The starting design was a 121-residue nanobody (VHH) modelled against Immunity protein 50 from Pseudomonas. All structures and binding outcomes here were predicted by computer, and none was measured.

Target sequence: MKYWNELDGSTLLNKIFSKPIKIGKIALFSLRIENDQPSINLGFDIPEFPDILPEKWKNKGYNTCRIGITCNEISNLKIHNLPTHEIFALEIKNENTHFKLEAKSKSAIMTFSAKFVSLNGPSVYINGPDDYYF

Starting nanobody: QVQLQESGGGLVQPGGSLRLSCAASGFTKVFDVYSWVRQAPGEGREWVSSIRVAVDTPWYADSVKGRFTIARDNVKNTLYLLMDSLKSDDTAVYYCAKTTLTPGGRYETYWGQGTQVTVSS

Residues are numbered sequentially along each chain, without an antibody numbering scheme. In the nanobody's CDR1, Phe31 lay against a largely nonpolar target patch made of Lys25, Ile26, Ala27, Asp45, Ile46, Pro47 and Ile87. In CDR2, Arg52, Ala54 and Val55 gathered around target Pro47, while Trp59 rested on target Phe49 and Asn63. Tyr107 in CDR3 met target Asn127. The framework also took part, with Trp47 and Asp62 against target Asn59, and Arg45 against target Tyr133.

The first mutant combined Val55→Gly and Tyr107→Gln. The valine had touched target Pro47 and Glu48, and the tyrosine target Asn127. Predicted affinity fell sharply, and the complex had no reliable pose. Losing either the valine side chain or the aromatic ring may have cost packing. The starting design remained the parent sequence, the best so far and the base for the next mutant.

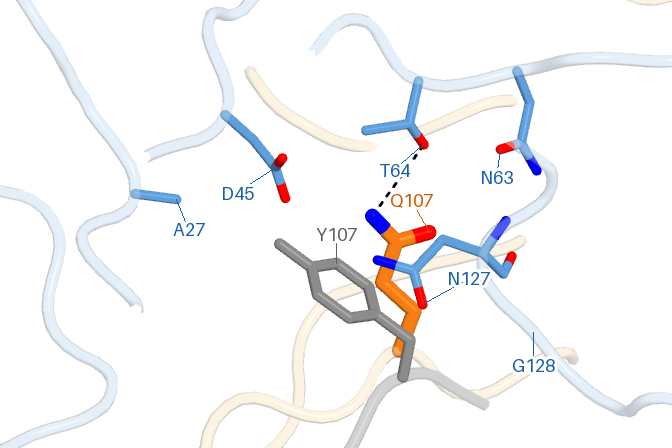
Tyr107→Gln near target Asp45 and Asn127, with the old side chain in gray, the new one in orange and target residues in blue. Here and below, any dashes link polar atoms that lie close in one sampled model; the text follows the consensus of the predictions, so the two can differ.

Next came Val30→Ile and Phe31→Met in CDR1. Val30 had only grazed target Ile87, whereas Phe31 covered the nonpolar patch. The modelled interface improved, and this mutant became the parent sequence. Ile30 reached target Lys25, Met31 kept target Ala27, Asp45, Ile46 and Pro47, and framework Val37 picked up target Tyr132. The longer isoleucine may have offset methionine's smaller footprint, though the two effects could not be separated.

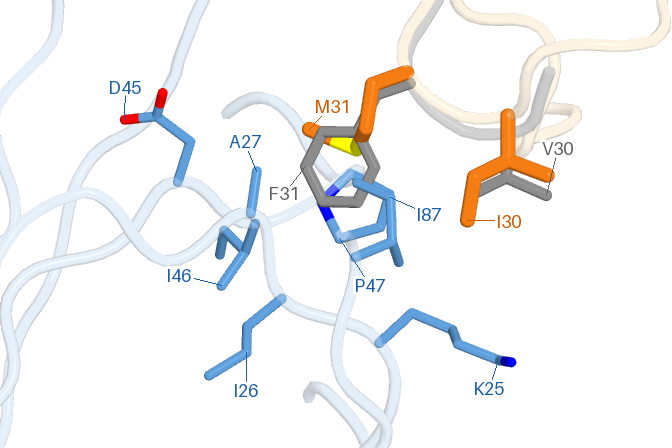
Val30→Ile and Phe31→Met beside target Lys25, Ala27, Pro47 and Ile87.

Val33→Asn, Ser35→Glu and Tyr107→Phe were then made together. The old residues had, respectively, rested on target Asn63, brushed target Tyr132 and leaned on target Asn127. A steep fall in predicted affinity followed. The nanobody could not be placed with confidence, so no contacts explain the loss, although polar or charged groups at 33 and 35 might be costly to bury.

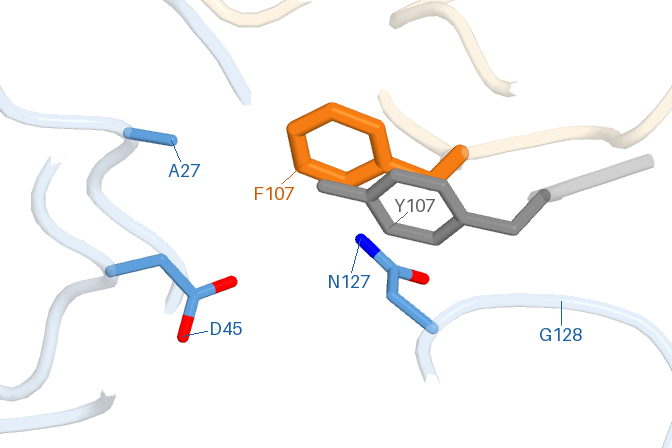
Tyr107→Phe among target Ala27, Asp45, Asn127 and Gly128.

Another mutant changed every CDR, with Lys29→Asp, Ala54→Gly and Glu108→Ser. Lys29 had no lasting partner, Ala54 sat on target Pro47, and Glu108 skimmed target Pro129. The modelled interface deteriorated badly. Gly54 lost the proline contact, while Asp29 and Ser108 engaged no more than their predecessors, and binder Thr99 gained target Asn127. The missing methyl group, a looser CDR2 or the altered charges could each have contributed.

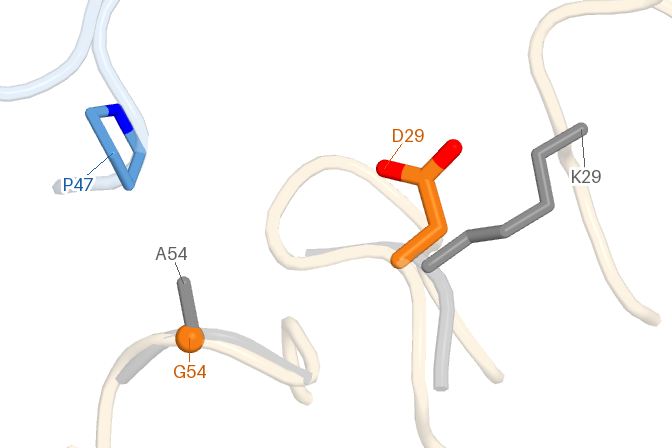
Ala54→Gly and Lys29→Asp, shown with target Pro47.

Ile30→Glu and Tyr107→Arg put charges where the parent sequence touched target Lys25 and Asn127. Predicted affinity fell a long way, and no dependable binding geometry emerged. Target Lys25 and Asp45 might look like salt-bridge partners, but any such attraction apparently did not make up for the side chains removed.

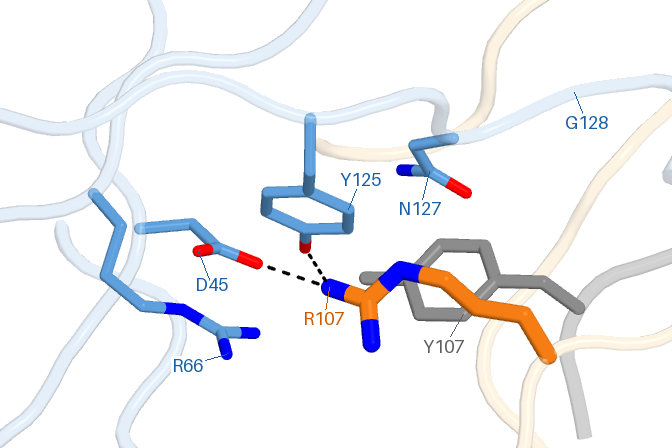
Tyr107→Arg with target Asp45, Arg66, Tyr125 and Asn127.

The following mutant carried Met31→His, Leu101→His and Tyr107→Ser. Met31 had occupied the patch around target Ala27 and Pro47, Leu101 had lightly touched target His85, and Tyr107 still lay on target Asn127. The result was a severe deterioration of the modelled interface. The pose was uncertain, but all three substitutions gave up hydrophobic character, which is a plausible cause.

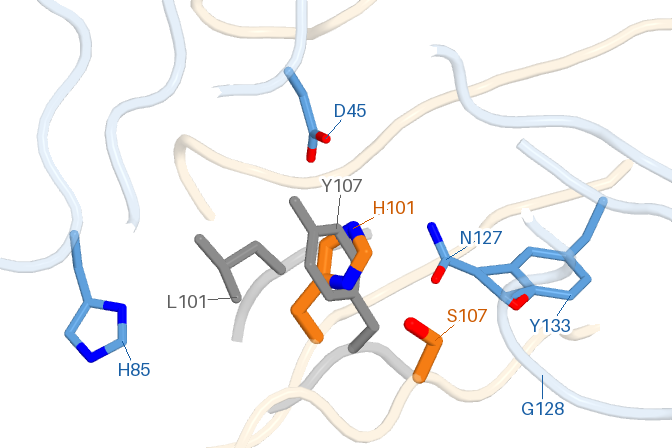
Tyr107→Ser and Leu101→His near target Asp45, His85 and Asn127.

Met31→Phe was then joined with Arg52→Lys and Thr57→Tyr. Met31 sat on the nonpolar patch, Arg52 hydrogen-bonded to the backbone of target Pro47 and Asn63, and Thr57 had no consistent contact. Predicted affinity rose, and all three substitutions passed into the parent sequence.

Phe31 regained target Ile26 and Ile87, and Lys52 kept the bond to target Pro47 but not to Asn63. Tyr57 lay against target Phe49 and Asp51 and hydrogen-bonded to the Phe49 backbone. Elsewhere, binder Ile30, Thr99 and Leu101 gained contacts, while Val55 and Trp59 gave some up. Fuller coverage of the patch and a new foothold for CDR2 probably helped.

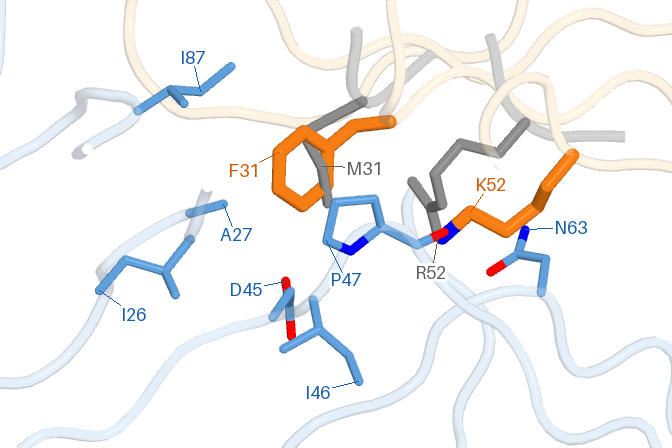
Met31→Phe and Arg52→Lys with target Ile26, Pro47, Asn63 and Ile87.

Phe31→Gln, Tyr57→His and Tyr107→Ser altered the ring on the patch, the ring on target Phe49 and the ring on target Asn127, whose hydroxyl now bonded to target Asp45. The modelled interface deteriorated greatly, leaving no trustworthy pose. Smaller, more polar side chains at three separate sites likely removed too much packing.

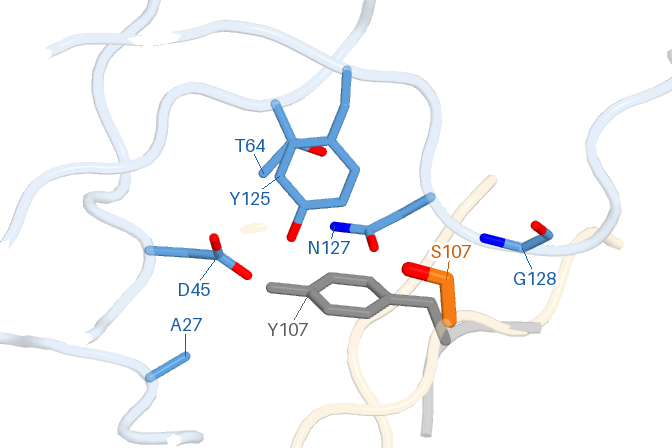
Tyr107→Ser, with the mutant laid onto the parent sequence's pose, near target Ala27, Asp45 and Asn127.

The next set was Ile30→Tyr, Tyr57→Phe and Tyr107→Phe. Ile30 had contacted target Lys25 and Pro47, and the tyrosines had hydrogen-bonded to target Phe49 and Asp45, respectively. Predicted affinity fell heavily. All three rings kept the old packing partners, and Phe57 added target Pro50, but both hydrogen bonds vanished. Binder Ala54 and Leu101 also lost their contacts. The missing hydroxyl at 57 or the extra bulk at 30 may have been responsible.

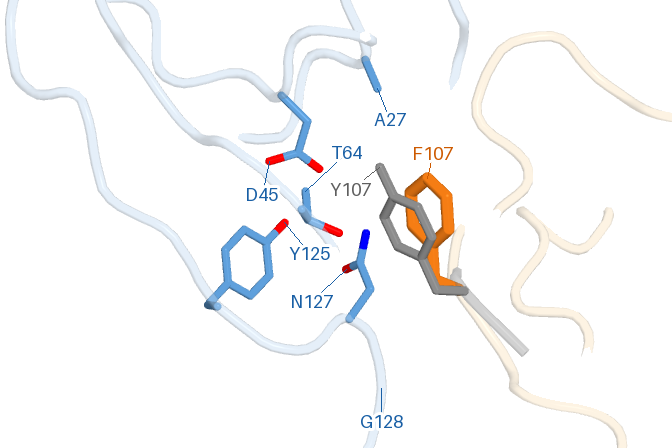
Tyr107→Phe beside target Asp45, Tyr125 and Asn127.

Phe31→Leu was paired with Thr99→Asn, changing the residue on the nonpolar patch and a CDR3 residue against target Asn127. This brought a large drop in predicted affinity, with no settled placement of the nanobody. Leucine is hydrophobic, but its shorter, branched shape may suit the patch less than phenylalanine or methionine. The asparagine could equally have been at fault.

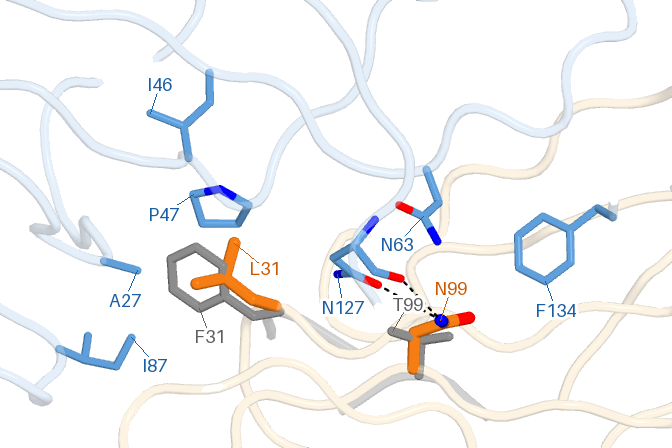
Phe31→Leu and Thr99→Asn with target Ala27, Pro47, Ile87 and Asn127.

Lys52→Tyr, Pro103→Leu and Gly105→Glu came next. The lysine had bonded to the backbone of target Pro47, while both CDR3 residues were just within reach of target His85. The modelled interface deteriorated sharply and the pose became unreliable. A rigid tyrosine may be unable to reach backbone carbonyls as a flexible lysine or arginine can, though the CDR3 substitutions clouded that reading.

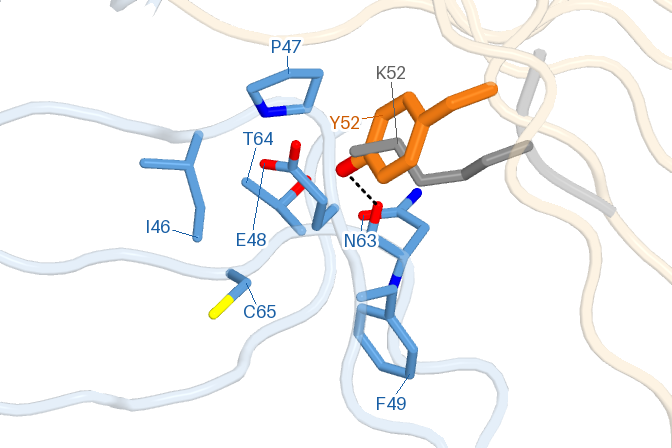
Lys52→Tyr near target Ile46, Pro47, Phe49 and Asn63.

In the mutant with Ile30→Met, Leu101→Val and Gly104→Tyr, the isoleucine had touched target Lys25 and Pro47, the leucine target Ile87, and the glycine, faintly, target His85. Predicted affinity fell far below that of the parent sequence. Met30 kept the same partners, Val101 scarcely reached target Ile87, Tyr104 added no firm contact, and framework Trp47 lost target Tyr132. Shortening residue 101 or restricting the loop at 104 could account for the loss.

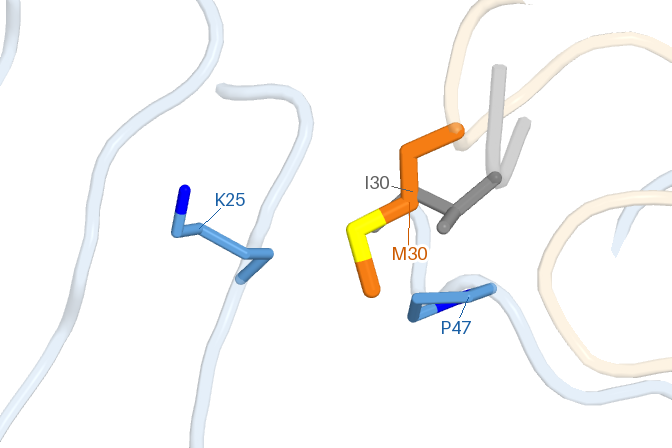
Ile30→Met beside target Lys25 and Pro47.

Pro103→Glu and Tyr107→Phe both lay in CDR3. The proline had made only glancing contact with target His85, and the tyrosine had bonded to target Asp45 while resting on Asn127. The modelled interface improved, making this the new parent sequence. Phe107 gave up the hydrogen bond but kept target Asn127 and added Ala27. Glu103 found no stable partner, and binder Trp47 and Thr99 lost contacts. The hydroxyl at 107 thus seemed dispensable, suggesting that the earlier Phe107 mutants suffered from their other substitutions. Whether the gain came from the ring or from changing the loop at 103 remained open.

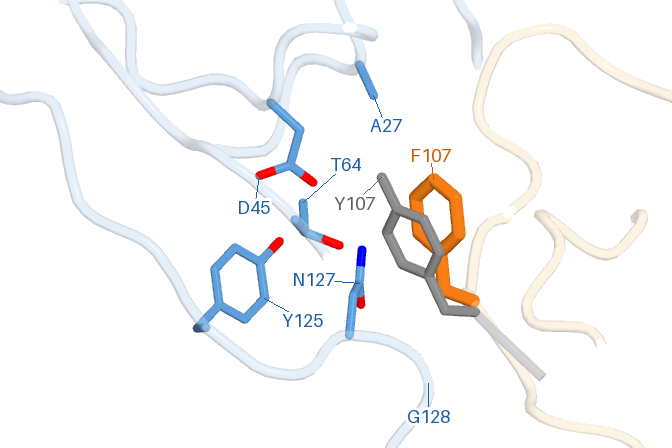
Tyr107→Phe with target Ala27, Asp45, Thr64 and Asn127.

Ser35→Val and Thr109→Asn replaced a serine with no persistent contact and a threonine lying on target Tyr132. Predicted affinity fell steeply. Val35 remained unengaged, and Asn109 met target Pro129 instead of Tyr132. Binder Phe31 lost target Lys25, although Arg45 and Lys52 gained contacts. Threonine's methyl group may suit the target's tyrosine ring better than an amide does, or Val35 may have disturbed the nanobody's own packing.

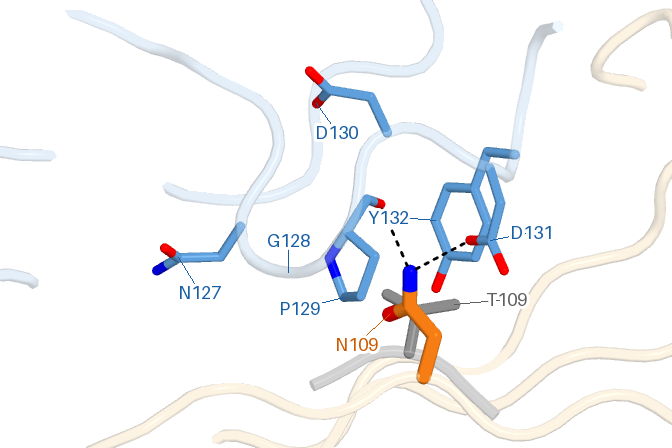
Thr109→Asn near target Pro129, Asp130 and Tyr132.

Val33→Glu, Trp59→Val and Thr99→Gln were tried together. Val33 had touched target Asn63, and Thr99 had skirted target Asn63, Asn127 and Gly128. Trp59 had lain on target Phe49 and bonded to the backbone of target Tyr62. The modelled interface deteriorated drastically, with no credible pose to inspect. Valine can supply neither tryptophan's broad face nor its ring NH, and a charge at 33 may have added to the cost.

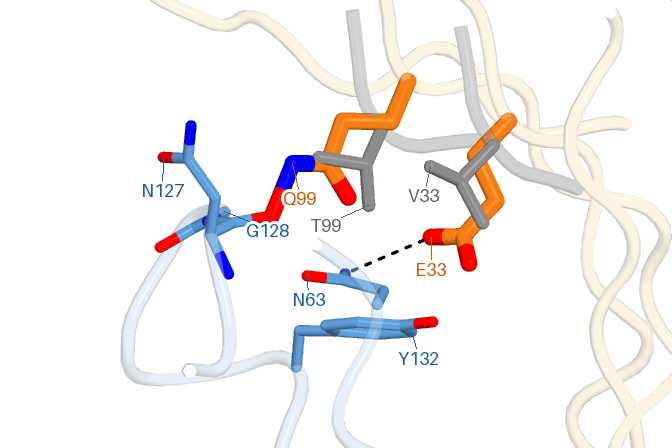
Thr99→Gln and Val33→Glu with target Asn63, Asn127, Gly128 and Tyr132.

Trp59→Leu changed the same tryptophan, this time alongside Glu108→Asn, at a residue that grazed target Gly128. There was a large fall in predicted affinity. Leu59 still touched target Phe49 but made no bond to target Tyr62, and Asn108 had no regular contact. Binder Tyr57 lost its own hydrogen bond, and new contacts from Lys52 and Thr99 evidently did not compensate. Hydrophobic contact alone may therefore be insufficient at 59.

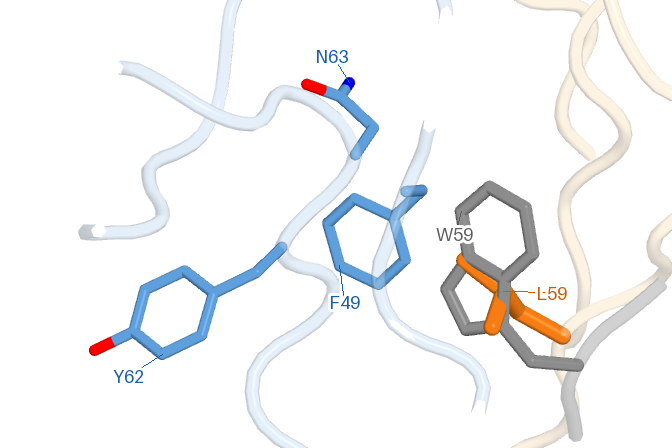
Trp59→Leu beside target Phe49, Tyr62 and Asn63.

Phe31→Val and Ala54→Val shrank the residue on the nonpolar patch and enlarged one against target Pro47. The modelled interface deteriorated severely, and the nanobody's position was left in doubt. Valine was probably too short to span the patch, and may also have crowded the proline from position 54.

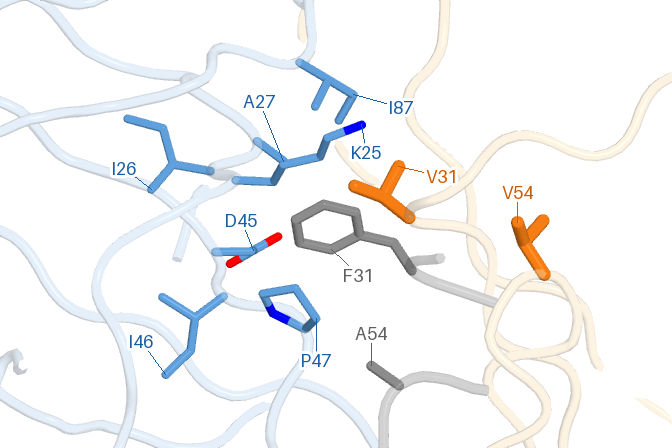
Phe31→Val and Ala54→Val with target Ala27, Ile46, Pro47 and Ile87.

Lys52→Arg and Thr109→Val replaced a lysine bonded to the backbone of target Ile46 and Pro47, and the threonine on target Tyr132. Predicted affinity fell by a wide margin. Arg52 bonded to target Pro47 and Asn63, and Val109 touched target Pro129 as well as Tyr132. However, binder Ala54 lost target Pro47, Tyr57 lost its hydrogen bond, and Phe107 lost target Ala27. The larger arginine may have shifted its CDR2 neighbours, though the valine's part could not be excluded.

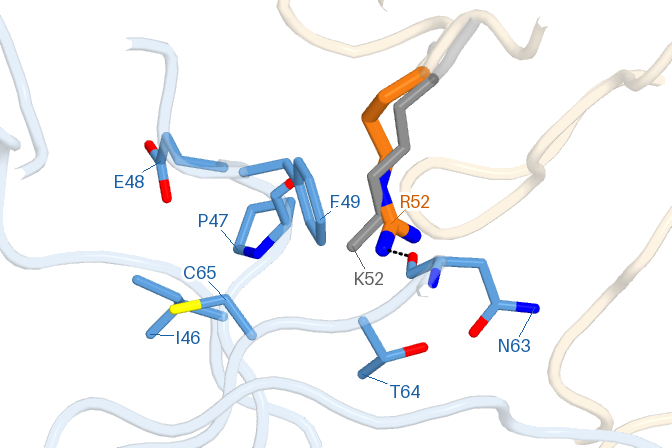
Lys52→Arg near target Ile46, Pro47, Phe49 and Asn63.

The best design overall was the parent sequence formed by the Pro103→Glu and Tyr107→Phe mutant, which also differed from the start by Val30→Ile, Arg52→Lys and Thr57→Tyr. Its predicted affinity was far above that of the starting design, and its interface was modelled with moderate confidence.

Final nanobody: QVQLQESGGGLVQPGGSLRLSCAASGFTKIFDVYSWVRQAPGEGREWVSSIKVAVDYPWYADSVKGRFTIARDNVKNTLYLLMDSLKSDDTAVYYCAKTTLTEGGRFETYWGQGTQVTVSS

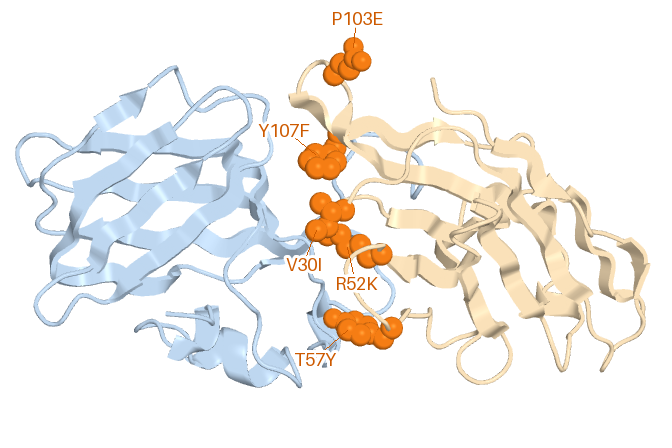
The whole final complex, with the target in pale blue, the nanobody in pale orange and side chains that differ from the start as orange spheres.

Because substitutions always came in groups, the preferences at single positions are inferences. The predictions favored broad hydrophobic cover for the target patch around Ala27, Ile46, Pro47 and Ile87, supplied by binder Phe31 with Ile30 beside it, though methionine was tolerated at 31. Along target Ile46 to Phe49 and at target Tyr62, they favored side chains that both pack and hydrogen-bond to the backbone, namely binder Lys52, Tyr57 and Trp59, supported by the compact Ala54 and Val55. In CDR3, they favored an aromatic ring at 107 against target Asn127, with no need for a hydroxyl, plus leucine at 101 on target Ile87 and threonine at 109 on target Tyr132.

The predictions went against mutants with polar or short, branched residues at binder position 31, polar or charged residues at 33, glutamate at 30, or anything nonaromatic at 107. They also disfavored those that gave up CDR2's hydrogen bonds to the target's Phe49 and Tyr62 backbone, even when the replacement side chain still touched the same surface.